# Fitting a helical minibinder to a peptidase C51 domain-containing protein

The site on this Sphingobacteriaceae protein poses a problem of mixed chemistry. A tryptophan, leucines and alanines lie among asparagines, a histidine and an arginine, so a binder has to cover nonpolar surface while leaving the neighbouring polar groups with partners or access to water.

Target sequence: MKRYASSGVRERIVYIAVHEIGVREATGHNDGKRVEEYLAYTGLGKGHAWCAAFASWCYGQAGLAAPRNAWSPALFPMARRYTAQQIRQGTVRQADLFAIYSSSLQRINHVGMVLKKEGNWIVTVEGNVDNRVLCKRRPLATIYAFSNWLD

Starting minibinder, 90 residues: DKKAKKAYKAIAKLLKAAEKYFEEYVKKNKGSGKASEEIKKLLAFAKSLEKVAIKLLDKTKDPSDKQILFHLMIRIETLIEKIEDFIEKN

At the start, binder helices 2 and 3 face the site. Their Ile54, Leu57, Phe70, Met73 and Ile74 gather around target Trp71, while binder Glu50 pairs with target Arg107. Each candidate carries one or more swaps and is compared with the reference, the best design so far. All structures and binding changes here are computed predictions, with no laboratory measurement behind them.

## 1. Glu50→Ser/Ile54→Lys

For the Glu50→Ser/Ile54→Lys variant, the predicted strength of binding shrinks sharply. In the reference, these helix 2 positions supply a salt bridge to target Arg107 and a nonpolar contact with target Trp71, respectively. The candidate has no reliable placement on the target. Serine cannot keep the charge pair, and lysine brings charge to a greasy contact, so either swap could be responsible.

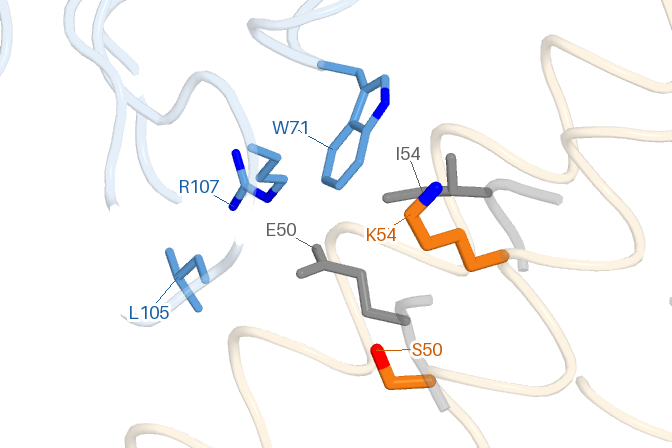
Glu50→Ser/Ile54→Lys is shown with old side chains in gray, new ones in orange, and target Trp71, Leu105 and Arg107 in blue. Throughout, dashed lines are the polar contacts of just the one model drawn; the description keeps to bonds found in a majority of the models.

## 2. Lys47→Arg/Glu81→Asp

With Lys47→Arg/Glu81→Asp in place, predicted binding stays about level. On helix 2, position 47 trades contact with target Leu105 for a hydrogen bond to the backbone of target Ser104. On helix 3, Glu81 only grazes the target, whereas Asp81 forms a salt bridge with its Arg107. Other contacts come and go, including a lost hydrogen bond from binder Lys51 to target Gln106. Gains and losses may cancel, and neither swap is kept.

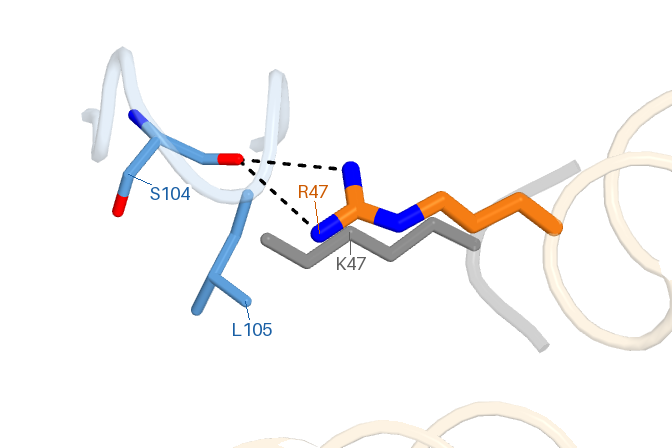
Lys47→Arg appears beside target Ser104 and Leu105.

## 3. Ile74→Val

Swapped into the reference, Ile74→Val boosts predicted binding to the target. Valine is one carbon smaller, yet from helix 3 it still reaches target Leu44, His48, Ala70 and Trp71. Nearby, binder His71 gains a hydrogen bond to the backbone of target Thr42 and settles against target Gly43 and Leu44. The smaller side chain probably lets the helix seat more snugly. This candidate becomes the reference.

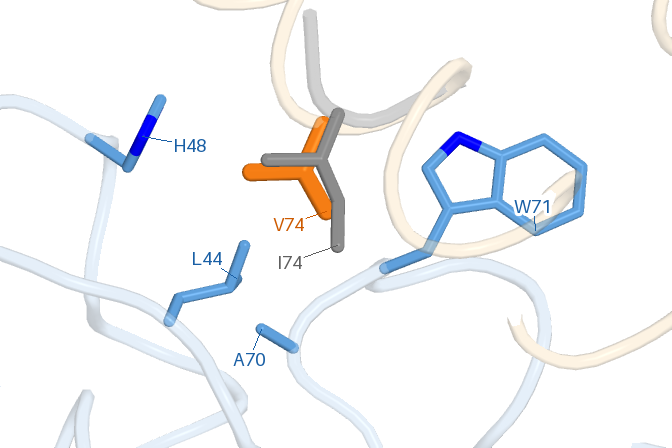
Ile74→Val is drawn among target Leu44, His48, Ala70 and Trp71.

## 4. Phe70→Gln

For the Phe70→Gln variant, the computed strength of binding shrinks. The phenyl ring on helix 3 rests against target Asn69, Trp71 and Ala74. Glutamine hydrogen-bonds to that asparagine and still meets the tryptophan, but loses the alanine. The added polar bond apparently does not repay the loss of a broad aromatic surface, and Phe70 stays.

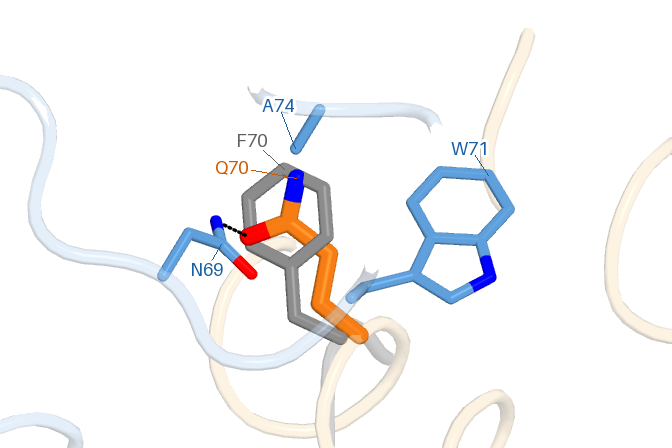
Phe70→Gln is shown with target Asn69, Trp71 and Ala74.

## 5. Lys6→Glu/Phe70→Lys

With Lys6→Glu/Phe70→Lys in place, modelled binding falls steeply, and no dependable complex emerges. Binder Lys6, on helix 1, has no lasting contact with the target. Suspicion therefore rests on position 70, where a flexible cation replaces the ring beside target Trp71, although the pairing leaves this unproven.

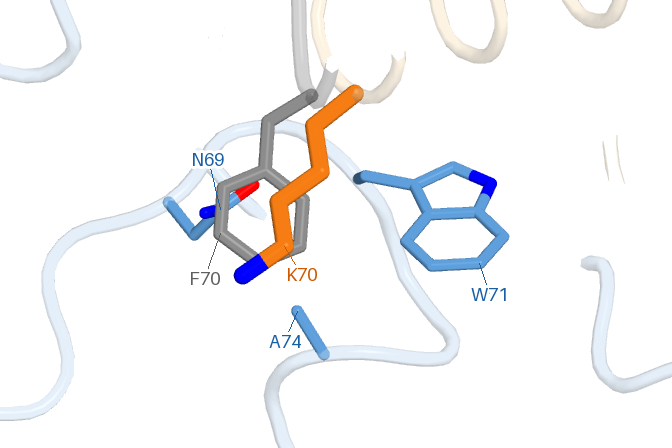
Phe70→Lys appears near target Asn69, Trp71 and Ala74.

## 6. Glu50→His/Glu81→Trp

Introduced into the reference, Glu50→His/Glu81→Trp greatly impairs predicted binding. Binder His50 merely brushes target Arg107, where glutamate makes a salt bridge, and the bulky binder Trp81 only skims target Asn30. Binder Thr78 also shifts its hydrogen bond from target His48 to the backbone of target Ala49. The missing charge pair is a plausible cause, but the tryptophan may contribute.

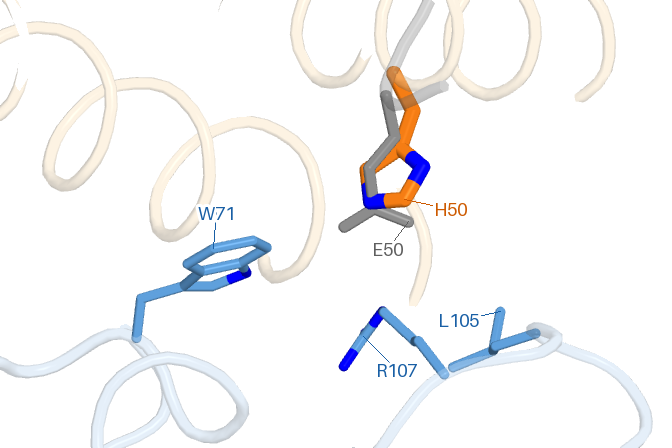
Glu50→His is drawn with target Trp71, Leu105 and Arg107.

## 7. Phe70→Val/Glu77→Tyr

For the Phe70→Val/Glu77→Tyr variant, expected binding weakens drastically, leaving no trustworthy structure. Both positions are on helix 3. Valine is nonpolar but probably too short to cover the patch under Phe70. Tyrosine adds bulk and removes a negative charge where Glu77 lightly touches target Ala49, Trp71, Arg107 and Asn109. The two effects cannot be separated here.

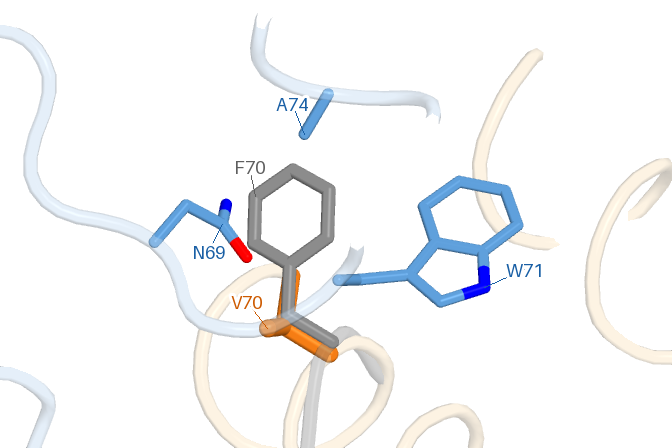
Phe70→Val is overlaid on the reference pose beside target Asn69, Trp71 and Ala74.

## 8. Phe70→Lys/Met73→Ala

With Phe70→Lys/Met73→Ala in place, predicted binding falls far below the reference, and the binder's position becomes uncertain. Both original side chains reach from helix 3 to target Trp71. Lysine at position 70 has now accompanied a large loss with different partner swaps, which suggests it is poorly tolerated and reveals little about the alanine.

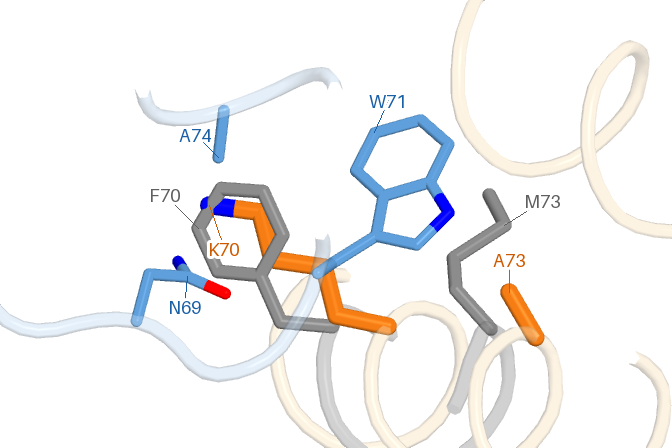
Phe70→Lys/Met73→Ala is shown with target Asn69, Trp71 and Ala74.

## 9. Ile54→Lys/Met73→Trp

Made in the reference, the Ile54→Lys/Met73→Trp change severely impairs computed binding. The isoleucine and methionine meet target Trp71 from neighbouring helices. Lysine may be costly to bury there, and a second indole ring may crowd the space. Without a credible bound arrangement, both explanations remain inferences.

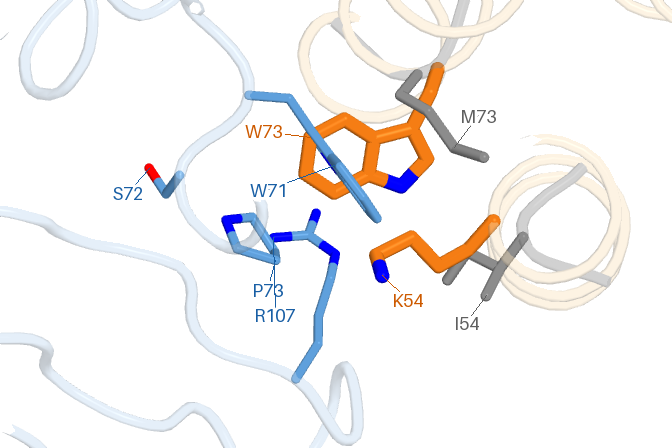
Ile54→Lys/Met73→Trp is overlaid on the reference pose with target Trp71, Ser72, Pro73 and Arg107.

## 10. Val74→Met

For the Val74→Met variant, the modelled strength of binding shrinks. Methionine retains contact with target Leu44, Ala70 and Trp71 but gives up target His48. Binder His71 also loses its hold on target Thr42 and Gly43, contacts that arrive with valine. Both isoleucine and methionine thus trail valine, supporting the idea that a compact side chain here helps its neighbour reach the target.

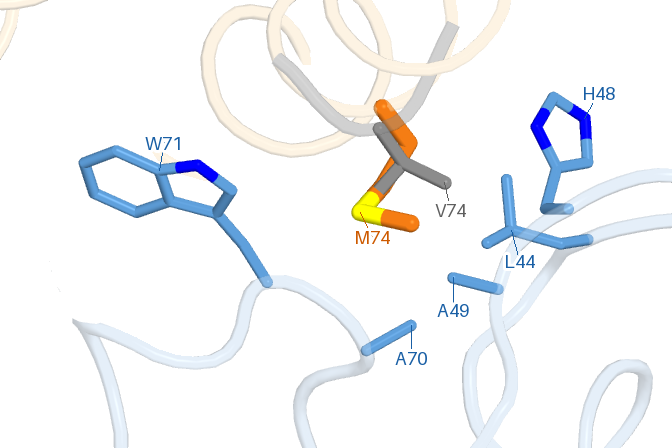
Val74→Met is drawn among target Leu44, His48, Ala49, Ala70 and Trp71.

## 11. Leu57→Tyr/Met73→Leu

With Leu57→Tyr/Met73→Leu in place, expected binding drops heavily, with no well-defined docking. Binder Leu57, on helix 2, and Met73 both lean on target Trp71 in the reference. Tyrosine is larger than leucine, and leucine is branched where methionine is slender, so either swap might disturb the fit around the ring.

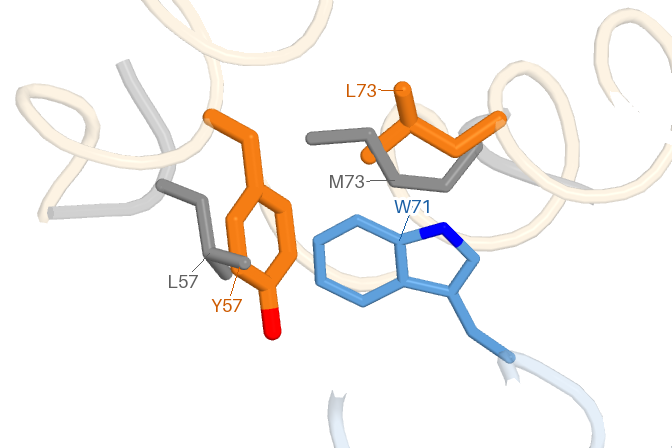
Leu57→Tyr/Met73→Leu appears beside target Trp71.

## 12. Leu57→Tyr/Glu77→Leu

Swapped into the reference, Leu57→Tyr/Glu77→Leu strongly impairs predicted binding. The binder is modelled in a different pose, with its Tyr57 against target Tyr15 and its Leu77 against target Val18 and His19. The altered face may suit the region around target Trp71 less well, though neither swap is isolated. New nonpolar contacts mean little when they come with a displaced binder.

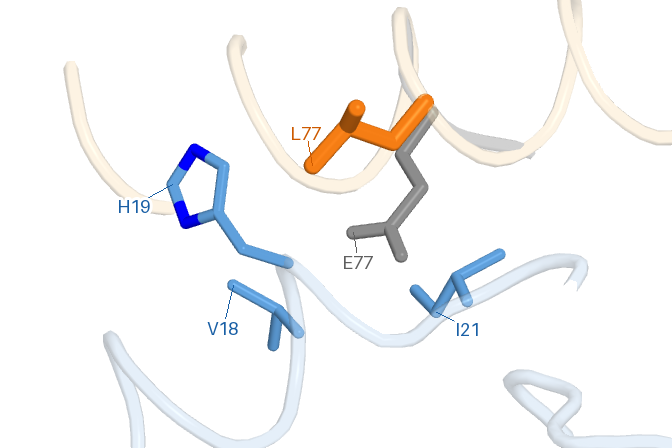
Glu77→Leu is shown near target Val18, His19 and Ile21, with the reference binder laid onto the new pose.

## 13. Phe70→Met

For the Phe70→Met variant, predicted binding strength shrinks dramatically, and no convincing complex forms. Methionine preserves nonpolar character but lacks the flat ring that lies against target Asn69, Trp71 and Ala74. Every replacement tried here points toward a preference for that shape. The contacts do not explain why glutamine does less harm.

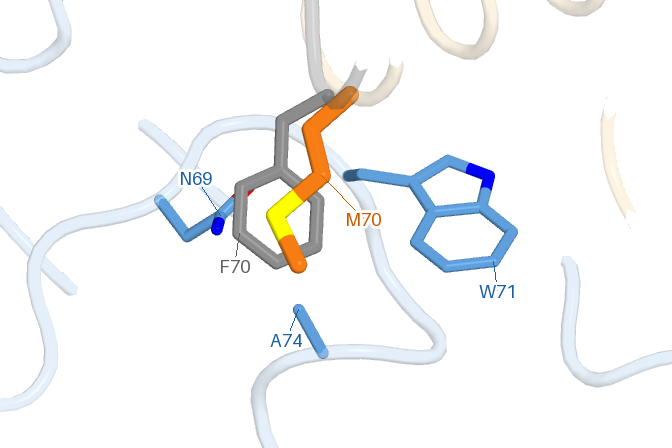
Phe70→Met is drawn with target Asn69, Trp71 and Ala74.

## 14. Glu77→Lys

With Glu77→Lys in place, computed binding plunges, and the binder cannot be placed with confidence. Glu77 makes only glancing contacts in the reference, but it lies near target Arg107. Reversing its charge probably turns attraction into repulsion, which can act without close packing.

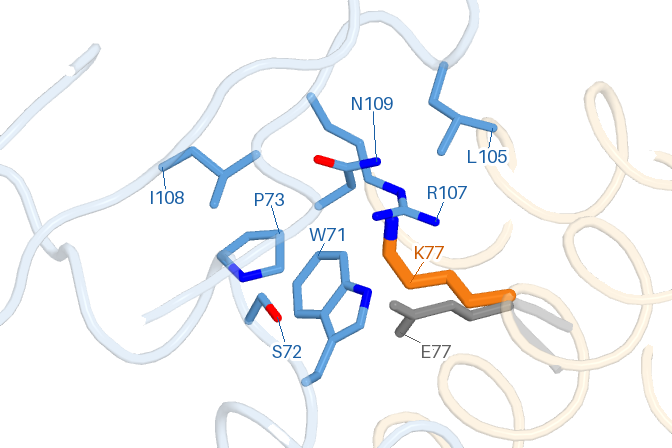
Glu77→Lys is overlaid on the reference pose among target residues including Trp71, Leu105, Arg107 and Asn109.

## 15. Met73→Gln

Introduced into the reference, Met73→Gln badly impairs modelled binding, leaving the bound geometry unresolved. Glutamine is close to methionine in length, but it would bring an amide to the contact with target Trp71. The likely cost is stripping water from a polar group without supplying a hydrogen-bond partner.

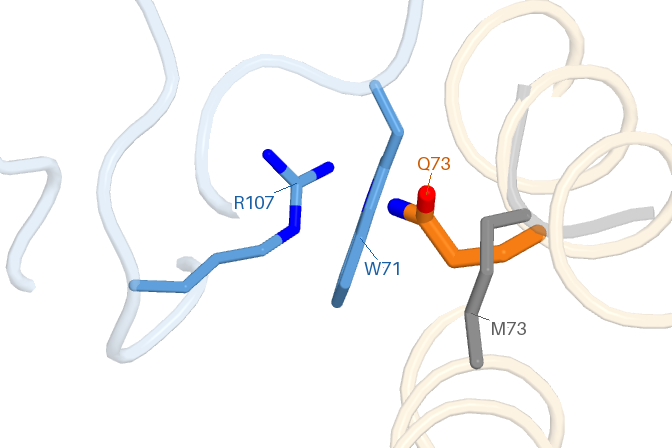
Met73→Gln is overlaid on the reference pose beside target Trp71 and Arg107.

## 16. Met73→Ala/Glu84→Gln

For the Met73→Ala/Glu84→Gln variant, the predicted strength of binding grows. Binder Ala73 still touches target Trp71, and binder Glu50 and Glu77 now close against that ring as Leu57 leaves it. Farther along helix 3, position 84 gives up its faint contact with target Ser104 and Leu105, and binder Ile80 also parts from that leucine.

A small nonpolar residue at position 73 may let the tryptophan nestle between the helices without the polarity of glutamine or the bulk of the other residues tried. Neither swap is tested alone, however, so the gain belongs to the pair. Both are carried forward.

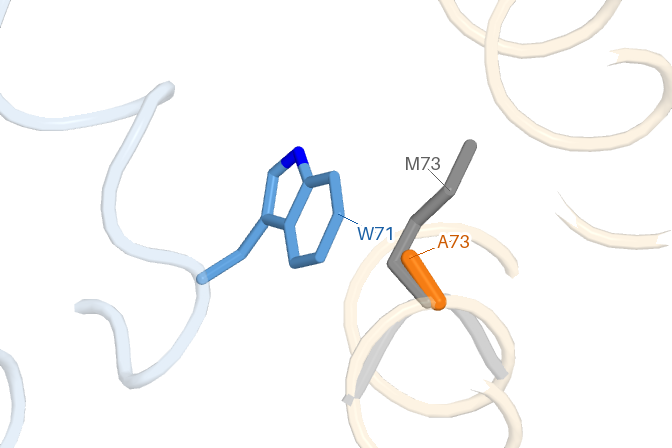
Met73→Ala appears beside target Trp71.

## What this target wants from a binder

The best design overall is candidate 16, which carries Met73→Ala/Ile74→Val/Glu84→Gln relative to the start. It is predicted to bind far better than the starting design, through a confidently modelled interface.

Final sequence: DKKAKKAYKAIAKLLKAAEKYFEEYVKKNKGSGKASEEIKKLLAFAKSLEKVAIKLLDKTKDPSDKQILFHLAVRIETLIEKIQDFIEKN

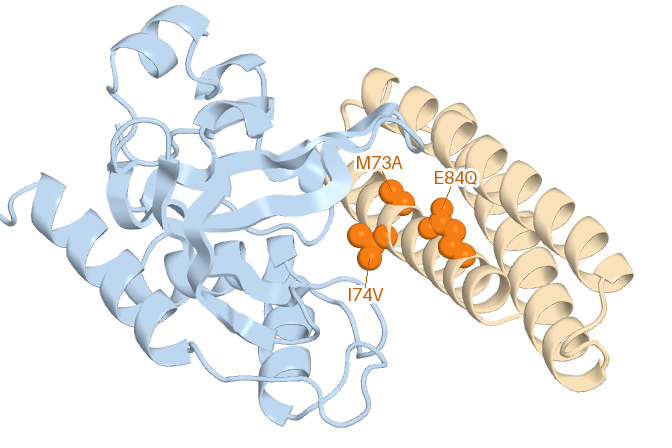
The final complex shows the target in pale blue and the binder in pale orange, with side chains that differ from the start as orange spheres.

The predictions favor a closely fitted nonpolar surround for target Trp71. On the binder, that means an aromatic Phe70 and a compact Val74, the choices best supported by single swaps, together with Ile54 and a small Ala73, whose evidence comes from paired swaps.

Around this core, they favor acidic binder residues at positions 50 and 77, both of which form salt bridges with target Arg107 in the final model. Hydrogen bonds from binder Lys51, His71 and Thr78 reach target Gln106, the Thr42 backbone and His48, respectively, although no swap tests these directly.

The predictions disfavor removing the ring at binder position 70, lengthening the side chain at 74, and placing an amide at 73 or a positive charge at 77. Lysine at 54 and tyrosine at 57 also look unfavorable, with less certainty because each appears only alongside another swap.